# Reshaping a nanobody against a transport-associated domain protein

Our target is a transport-associated domain protein from Planctomycetales.

Target sequence: MASSEAKDIPQQARTALSNSSIHALREVSVELTSEAIVLSGRVATFYHKQLAQEVVRTVLNDYPLVNSIHVEYADSH

Starting nanobody, numbered sequentially along the chain, as is the target: QVQLQESGGGLVQAGGSLRLSCAASGRTSNILIMGWFRQAPGKEREFVATISSGDGITYYTDSVKGRFTISRDNAKNTVYLQMNSLKPDDTAVYYCAALYYSYDSSGEPVFHEYWGQGTQVTVSS

This is the structural model for those sequences.
Amino acid sequence: MASSEAKDIPQQARTALSNSSIHALREVSVELTSEAIVLSGRVATFYHKQLAQEVVRTVLNDYPLVNSIHVEYADSH
Amino acid sequence: QVQLQESGGGLVQAGGSLRLSCAASGRTSNILIMGWFRQAPGKEREFVATISSGDGITYYTDSVKGRFTISRDNAKNTVYLQMNSLKPDDTAVYYCAALYYSYDSSGEPVFHEYWGQGTQVTVSS
């Protein structure tokens, strides 16, 4: 029961990110720790970092989330 | 659907201030993020500032920190960009953007970006 729900939580986040129409989000990685979902990876802007977070929060509601995504550029694309 | 209407652009001298407004209408309850981007001639569109609808957390690009403030009036479904200490390098068309979601036929959320038409800001020396 509990381990099945724990497996479903990170997969729900990965599905939301990979199925979005926003391509930058498909490179974001999701890990489950004992206390939170952790987002990681590299994106070009703070906008994309915030998008990934809000996409995941929409499917996980109030589940604890840590956003460790690294921003590479200051909107140079 | 969501519609975005920008206003408040114009010509201002360096050191001056402007306040941009972006009013959202339509299906506004599904908006997750609103924000501002800008595009100067010959350059790519760049991120300026965003605000989350849920927790109100804001982010700014480094070049505007301390000078620009994004804020939200939930009763009017409007976000603002207060721009102080303006510099000629701030000259651009400023676009309002919103991230919102809908559900597909399988019940899965699909995330969308909507953009306004833009408002010109020109900062003279």
């Amino acid at each position: 029961m509990a381990s099945s729900e724990a497996k479903d939580i990170p997969q729900q986040a990965r599905t939301a990110l990979s199925n979005s129409s926003i391509h930058a989000l498909r490179e974001v990685s999701v890990e489950l720790t004992s206390e939170a979902i952790v987002l990681s990876g590299r994106v070009a802007t703070f906008y994309h970092k915030q998008l990934a977070q809000e996409v995941v929060r929409t499917v996980l509601n109030d589940y604890p989330l840590v956003n460790s995504i690294h921003v590479e550029y200051a909107d140079s694309h | 659907q969501v519609q975005l209407q920008e206003s408040g652009g114009g010509l201002v001298q360096a050191g001056g201030s402007l306040r941009l407004s972006c009013a959202a209408s339509g299906r506004t309850s599904n908006i997750l993020i609103m924000g501002w981007f800008r595009q100067a001639p010959g350059k790519e569109r760049e991120f300026v500032a965003t605000i989350s609808s849920g927790d109100g957390i804001t982010y700014y690009t480094d070049s505007v920190k301390g000078r620009f403030t994004i804020s939200r009036d939930n009763a009017k479904n409007t976000v603002y960009l207060q721009m102080n200490s303006l510099k000629p390098d701030d000259t651009a068309v400023y676009y309002c953007a919103a991230l919102y979601y809908s559900y597909d036929s399988s019940g899965e959320p699909v995330f969308h970006e909507y953009w306004g038409q833009g408002t010109q800001v020109t900062v003279s020396s």

All the structures and binding effects we discuss are model predictions, and experiments might tell a different story.

## T50I, I57S and F111L

We begin with T50I, I57S and F111L, a mutant predicted to bind more weakly than the starting design, our template. In the template, binder Thr50 rests on target Tyr47 and hydrogen-bonds to target Gln50, which binder Ile57 just grazes. Binder Phe111 covers target Val55 and Thr58. Isoleucine cannot make that side-chain hydrogen bond, and leucine offers less surface than phenylalanine. Either could matter, but the mutant has no reliable pose to inspect.

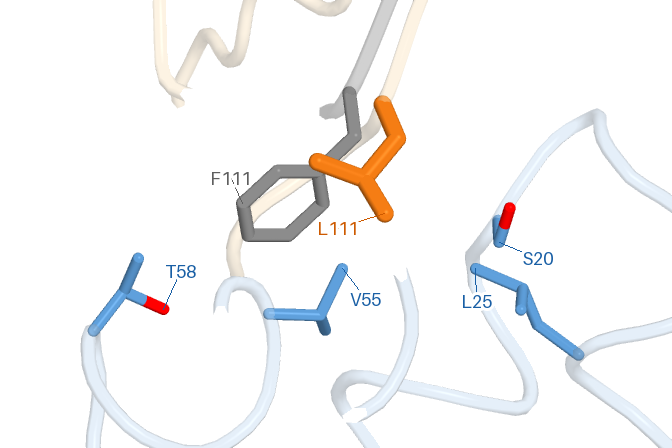
F111L near target Ser20, Leu25, Val55 and Thr58, with the old side chain gray, the new one orange and target residues blue. Dashes in these pictures mark polar contacts in a single prediction; only those that persist from model to model count as bonds in the text.

## I33D and Y101H

With I33D and Y101H, predicted affinity decreases. The template's Ile33 lies against target Gln50, Leu51 and Glu54, and its Tyr101 against target Thr58. The new placement is uncertain, but an aspartate between a leucine and another acid is plausibly a poor fit.

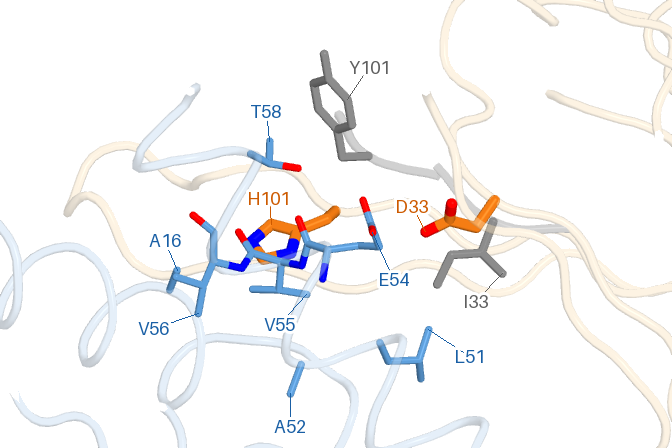
I33D and Y101H laid onto the template's pose, near target Leu51, Glu54, Val55 and Thr58.

## T50H and S52T

Now take T50H and S52T: this mutant is predicted to bind much more tightly. Binder His50 gives up threonine's hydrogen bond and packs against target Tyr47 and Gln50. Binder Thr52, with its extra methyl group, trades serine's hydrogen bond to target Glu54 for packing on Gln50 and Glu54.

Notice that the whole pose shifts. Binder Ile33 leaves target Glu54 and gains Tyr47, binder Phe111 reaches target Ser20, and binder Tyr59 loses target Gln50. Better packing may outweigh the lost hydrogen bonds, though we cannot divide the credit. Both replacements enter the template.

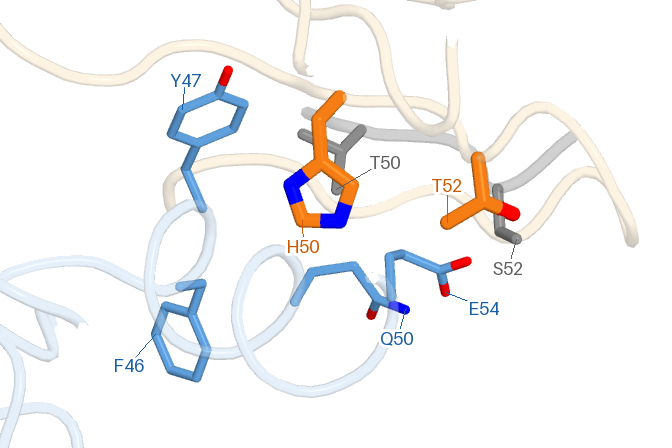
T50H and S52T with target Phe46, Tyr47, Gln50 and Glu54.

## P109Q and E113L

P109Q with E113L is predicted to bind much more weakly. In the template's CDR3 loop, Pro109 touches target Val59 and makes a backbone hydrogen bond to target Asn19, while Glu113 leans on target Ile22. Removing proline may loosen the loop, but without a dependable pose that is conjecture.

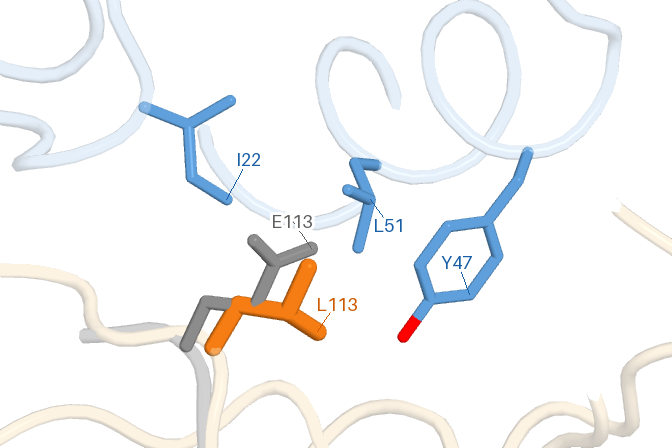
E113L near target Ile22, Tyr47 and Leu51.

## L32Q, T52A and L99D

Combine L32Q, T52A and L99D, and predicted affinity decreases sharply. The template's Leu32 lies on target Glu54, its Thr52 on target Gln50 and Glu54, and its Leu99 on target Leu51. All three replacements remove nonpolar surface, and Asp99 would bring charge to a leucine-leucine contact. That is a likely cost, although the mutant cannot be placed with confidence.

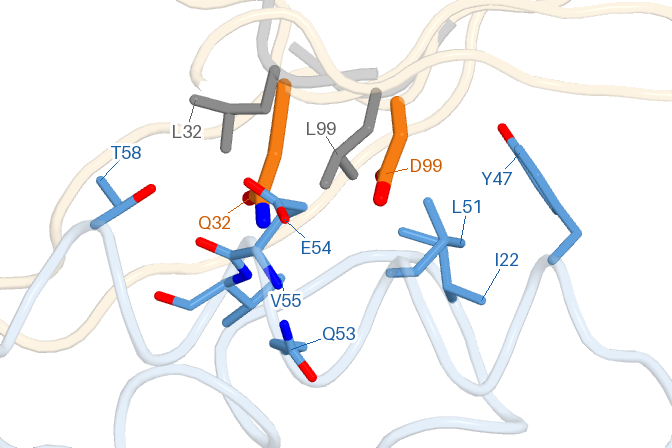
L99D and L32Q laid onto the template's pose, near target Leu51, Glu54, Val55 and Thr58.

## L32G, I33M and Y59W

The mutant carrying L32G, I33M and Y59W is predicted to bind more weakly. Binder Gly32 loses leucine's contact with target Glu54. Binder Met33 keeps target Tyr47 and Leu51 but swaps Gln50 for Glu54, and binder Trp59 sits on target Phe46 as tyrosine did. Binder Leu99 and Phe111 gain target Val55 and Val59, respectively, so added contacts alone do not guarantee an improvement.

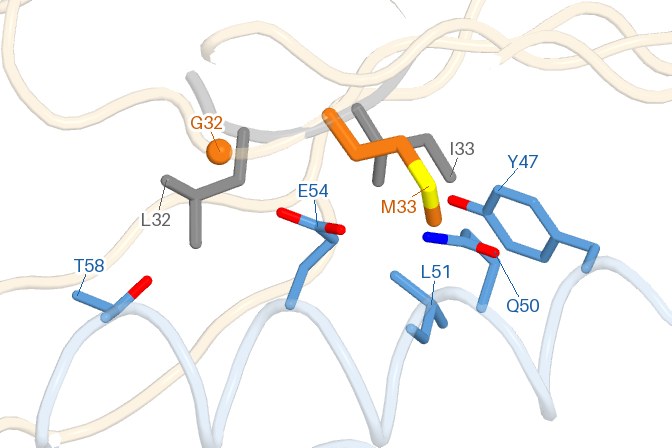
I33M and L32G with target Tyr47, Gln50, Leu51 and Glu54.

## Y59F and H112Q

Y59F and H112Q leave predicted affinity essentially unchanged. Binder Phe59 still packs on target Phe46, suggesting the hydroxyl is dispensable. Binder His112 only brushes target Ser21 and Ile22, and glutamine brushes just Ser21. We keep the template.

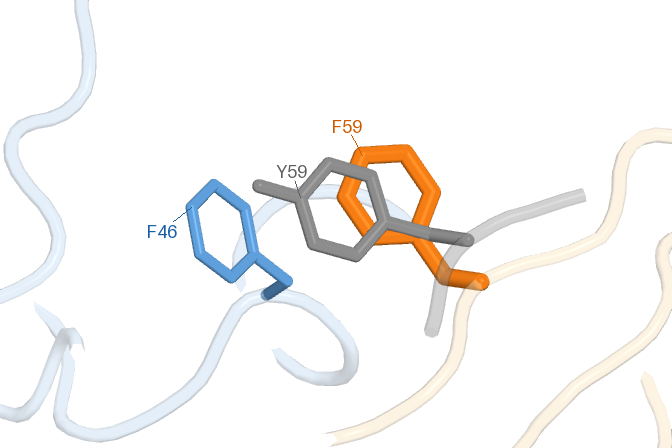
Y59F beside target Phe46.

## E113V

On its own, E113V causes a large decrease in predicted affinity, and no clear pose emerges. Binder Glu113 packs on target Ile22, seemingly a reasonable neighbor for valine, so that contact does not explain the loss.

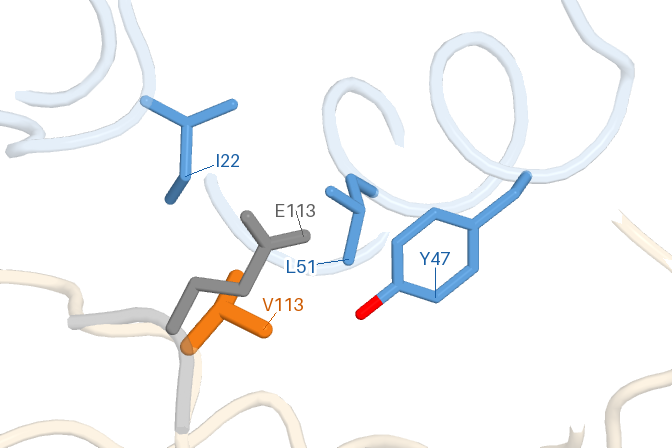
E113V near target Ile22, Tyr47 and Leu51.

## Y59K

The Y59K mutant is predicted to bind about as tightly as the template. Binder Lys59 still lies on target Phe46, presumably through its hydrocarbon stem, and binder Phe47 and His50 now touch that ring too. An aromatic side chain seems optional here, but the template stays.

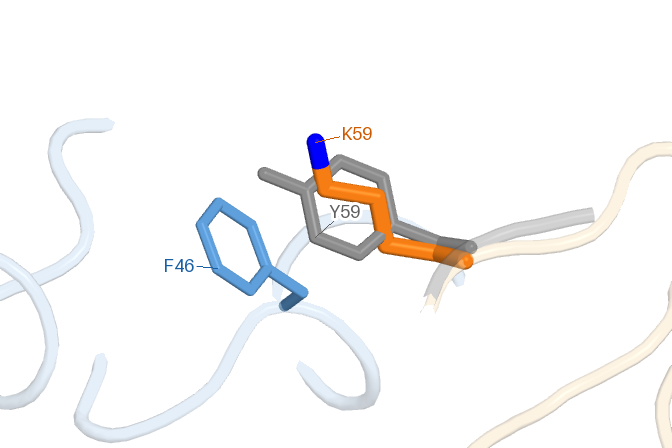
Y59K beside target Phe46.

## P109T and F111N

For P109T with F111N, predicted affinity decreases steeply. Look at what the template's Phe111 does: it packs among target Ala16, Ser20, Val55 and Thr58, while its backbone hydrogen-bonds to target Asn19 and Ser21. Small, polar asparagine would fill that space poorly. Binder Pro109, with its contacts to target Asn19 and Val59, goes too, and with no trustworthy pose we cannot separate the effects.

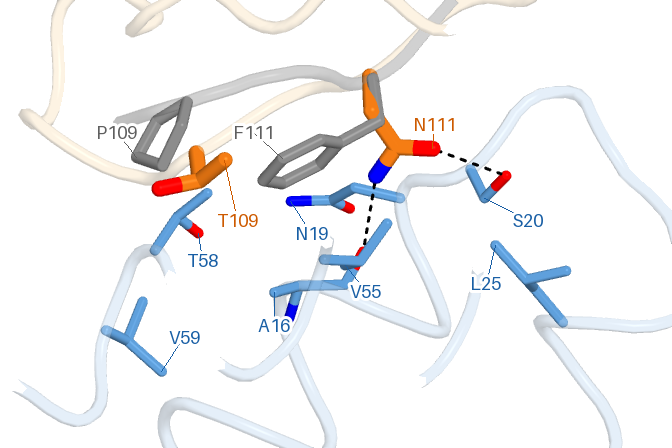
F111N and P109T near target Ala16, Asn19, Ser20, Val55, Thr58 and Val59.

## A98G

With A98G alone, predicted affinity increases. Binder residue 98 only skims target Tyr47 before and after, so the contacts offer no explanation. Perhaps dropping the methyl group gives the base of CDR3 more room or freedom. Gly98 joins the template.

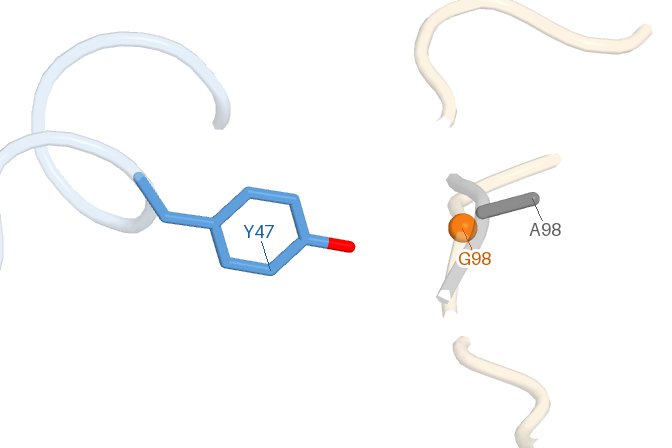
A98G beside target Tyr47.

## E113Y

Next comes E113Y, predicted to bind far more weakly than the template. A bulky ring replaces the binder glutamate lying against target Ile22. The resulting pose is too uncertain to show why this template takes it so badly.

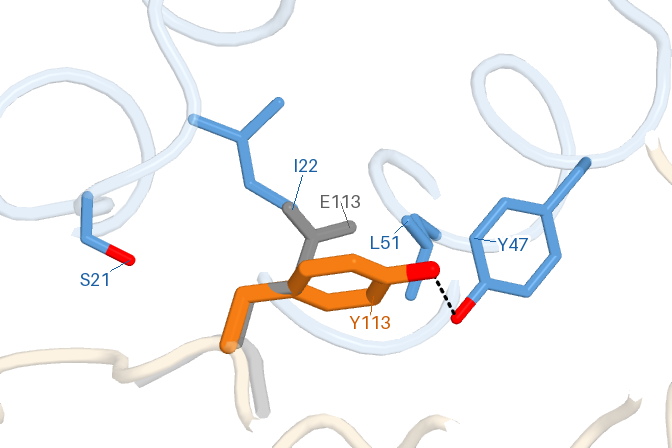
E113Y near target Ser21, Ile22, Tyr47 and Leu51.

## G98M and Y101H

When we pair G98M with Y101H, predicted affinity decreases. The contacts hardly change: binder Met98 still skims target Tyr47, and binder His101 still meets target Thr58. A preference for a small residue at 98 would fit, but Y101H has now appeared in two weakened mutants and may share the blame.

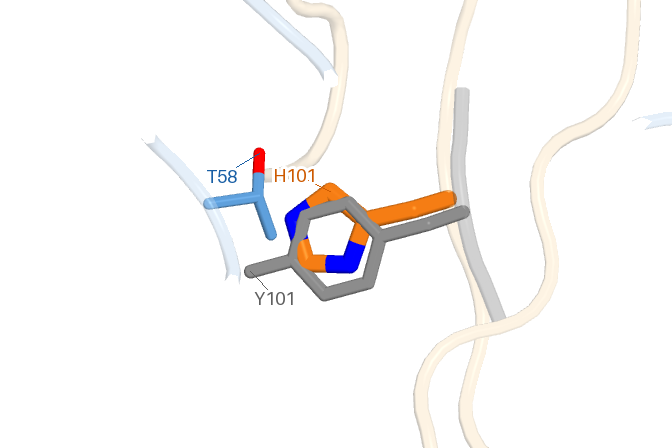
Y101H beside target Thr58.

## L32Y, Y59H and Y101S

L32Y, Y59H and Y101S together are predicted to bind more weakly. Binder Tyr32 only grazes target Glu54 and Thr58, where leucine packed on Glu54. Binder His59 retains target Phe46, but the short Ser101 loses tyrosine's hold on target Thr58. Binder Phe111 also loses its packing on target Ala16 and its backbone hydrogen bond to Asn19, so the loop's grip appears to loosen.

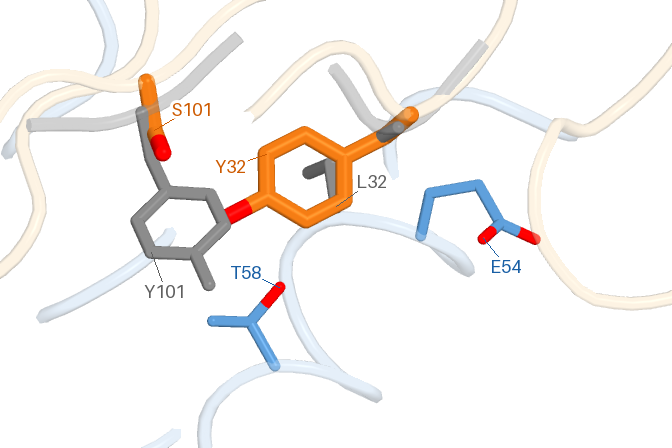
L32Y and Y101S with target Glu54 and Thr58.

## L32F and E108D

A large decrease in predicted affinity follows L32F and E108D. The template's Leu32 packs on target Glu54, whereas its Glu108 scarcely reaches target Asn19. We might suspect the rigid ring at 32, but there is no credible pose to check.

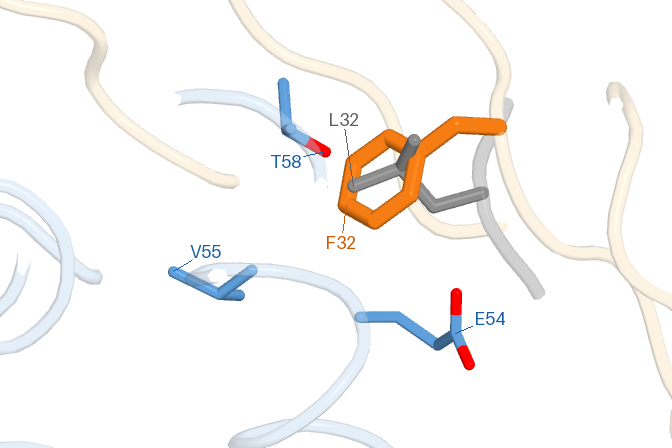
L32F near target Glu54, Val55 and Thr58.

## I33V and H50T

The mutant with I33V and H50T is predicted to bind more tightly. The smaller binder Val33 keeps target Tyr47, Gln50 and Leu51 and adds Glu54. Binder Thr50, our original residue, keeps histidine's packing partners, adds target Phe46 and restores the hydrogen bond to target Gln50.

Around them, binder Phe47 gains target Phe46, while binder Tyr59 packs on target Gln50 and the backbone of binder Ile57 hydrogen-bonds to it. Binder Pro109 and Phe111 lose their backbone bonds to target Asn19. The smaller pair may let the nanobody settle more snugly around that glutamine, and we carry both forward.

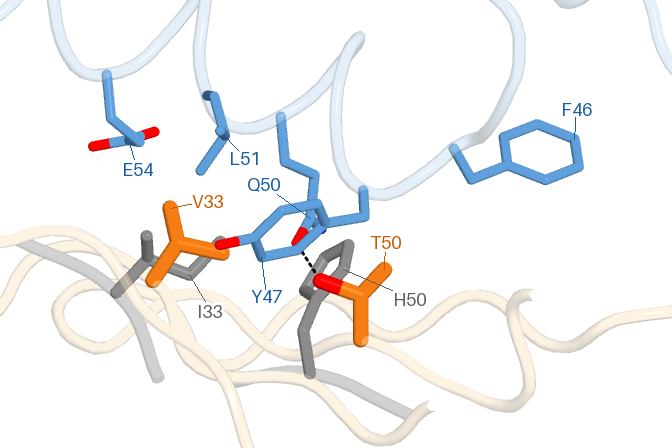
I33V and H50T with target Phe46, Tyr47, Gln50, Leu51 and Glu54.

## V33L, T52S and E108R

With V33L, T52S and E108R, predicted affinity decreases greatly. Binder Leu33 loses target Glu54, binder Ser52 loses target Gln50, and binder Arg108 just brushes target Asn19, where glutamate had no steady partner. Binder Thr50 also loses target Phe46 and its hydrogen bond to Gln50. Binder Phe111 gains a backbone bond to target Ser21 but leaves Val59. The compact, branched valine and threonine may be what keeps this patch seated.

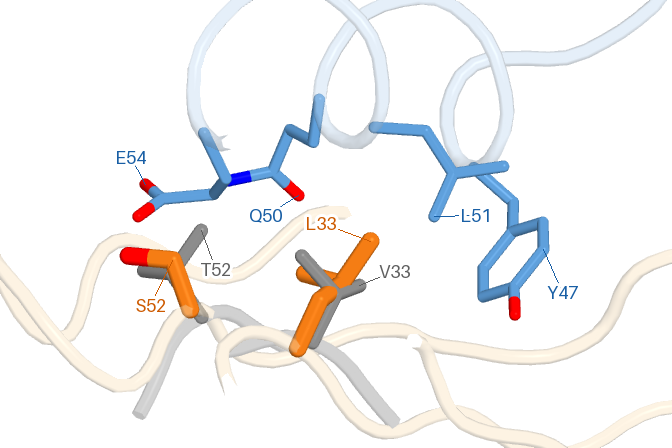
V33L and T52S with target Tyr47, Gln50, Leu51 and Glu54.

## S53W, E108G and E113Y

Put S53W, E108G and E113Y together, and predicted affinity increases. Binder positions 53 and 108 have no steady target contact before or after. The template's Glu113 touches target Ile22 and hydrogen-bonds to Tyr47. Tyrosine instead hydrogen-bonds to target Ser20 and packs on Ile22, Leu25 and Leu51, a nonpolar patch that suits its ring.

Elsewhere, binder Ile51 and Thr52 gain backbone hydrogen bonds to target Gln50, binder Ala97 meets target Tyr47, and binder Asp55 is no longer close to the like charge of target Glu54.

Remember that E113Y alone sharply decreased predicted affinity earlier. Its effect seems to depend on context, whether the intervening changes at 33 and 50 or its companions here. All three replacements enter the template.

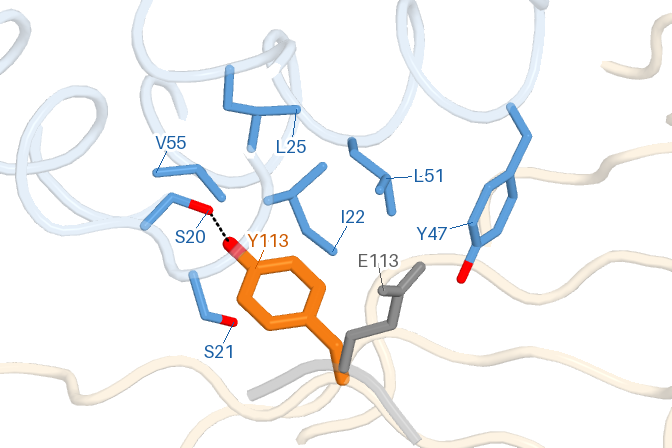
E113Y with target Ser20, Ile22, Leu25, Tyr47 and Leu51.

## L32F and Y59V

L32F with Y59V is predicted to bind much more weakly. The template's Leu32 rests on target Glu54, and its Tyr59 spans target Phe46 and Gln50. Valine may be too short for that span, and Phe32 again accompanies a large loss. With the pose unresolved, neither can be singled out.

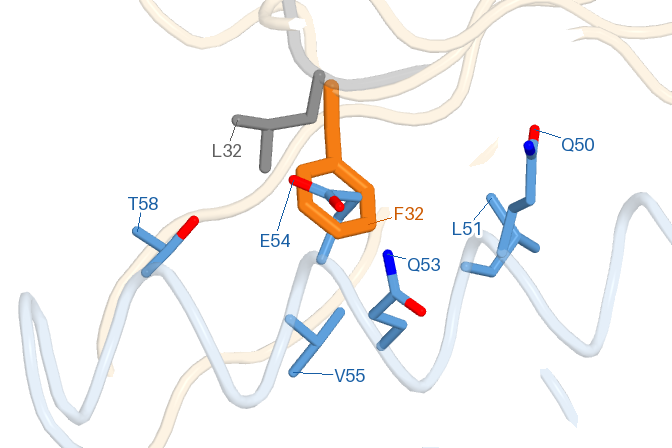
L32F laid onto the template's pose, near target Gln50, Glu54, Val55 and Thr58.

## What this target wants

Our best design carries I33V, S52T, S53W, A98G, E108G and E113Y. It has a confidently modelled interface and is predicted to bind far more tightly than the starting nanobody.

Final sequence: QVQLQESGGGLVQAGGSLRLSCAASGRTSNILVMGWFRQAPGKEREFVATITWGDGITYYTDSVKGRFTISRDNAKNTVYLQMNSLKPDDTAVYYCAGLYYSYDSSGGPVFHYYWGQGTQVTVSS

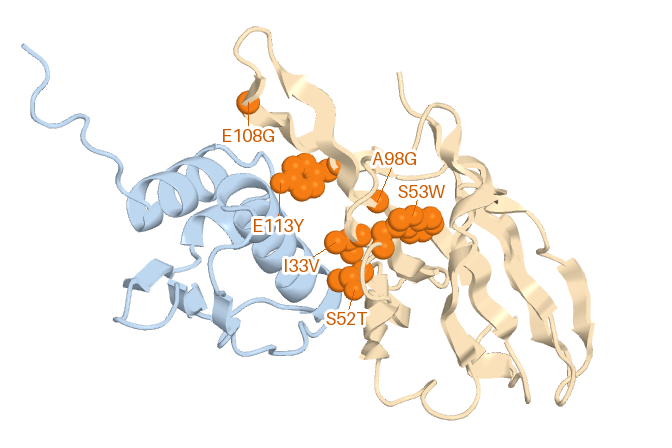
The final complex, with the target pale blue, the binder pale orange and side chains that differ from the start as orange spheres.

The predictions favor close packing along the target helix from Phe46 to Val59. At its center, compact binder residues Val33, Thr50 and Thr52 surround target Gln50, which hydrogen-bonds to Thr50 and to the binder backbone at 51, 52 and 57. Framework Phe37 and Phe47 meet target Tyr47, and binder Gly98, favored over alanine, bonds to it through the backbone. Binder Asp55 supplies a salt bridge to target Arg57.

The rest calls for largely nonpolar binder side chains: Leu32 on target Glu54, Leu99 on target Leu51, Tyr101 and Pro109 on target Thr58, and Phe111 across target Val55, Thr58 and Val59. Binder Tyr113 suits the patch at target Ile22, Leu25 and Leu51, but only in the final setting. Binder position 59 is more forgiving, having tolerated phenylalanine and lysine in an earlier template.

The predictions argue against acids at binder positions 33 and 99, rings at 32, smaller side chains at 101 and 111, and losing Pro109, though all of those warnings come from combined replacements. They also caution against changing position 113 without considering the rest of the binder.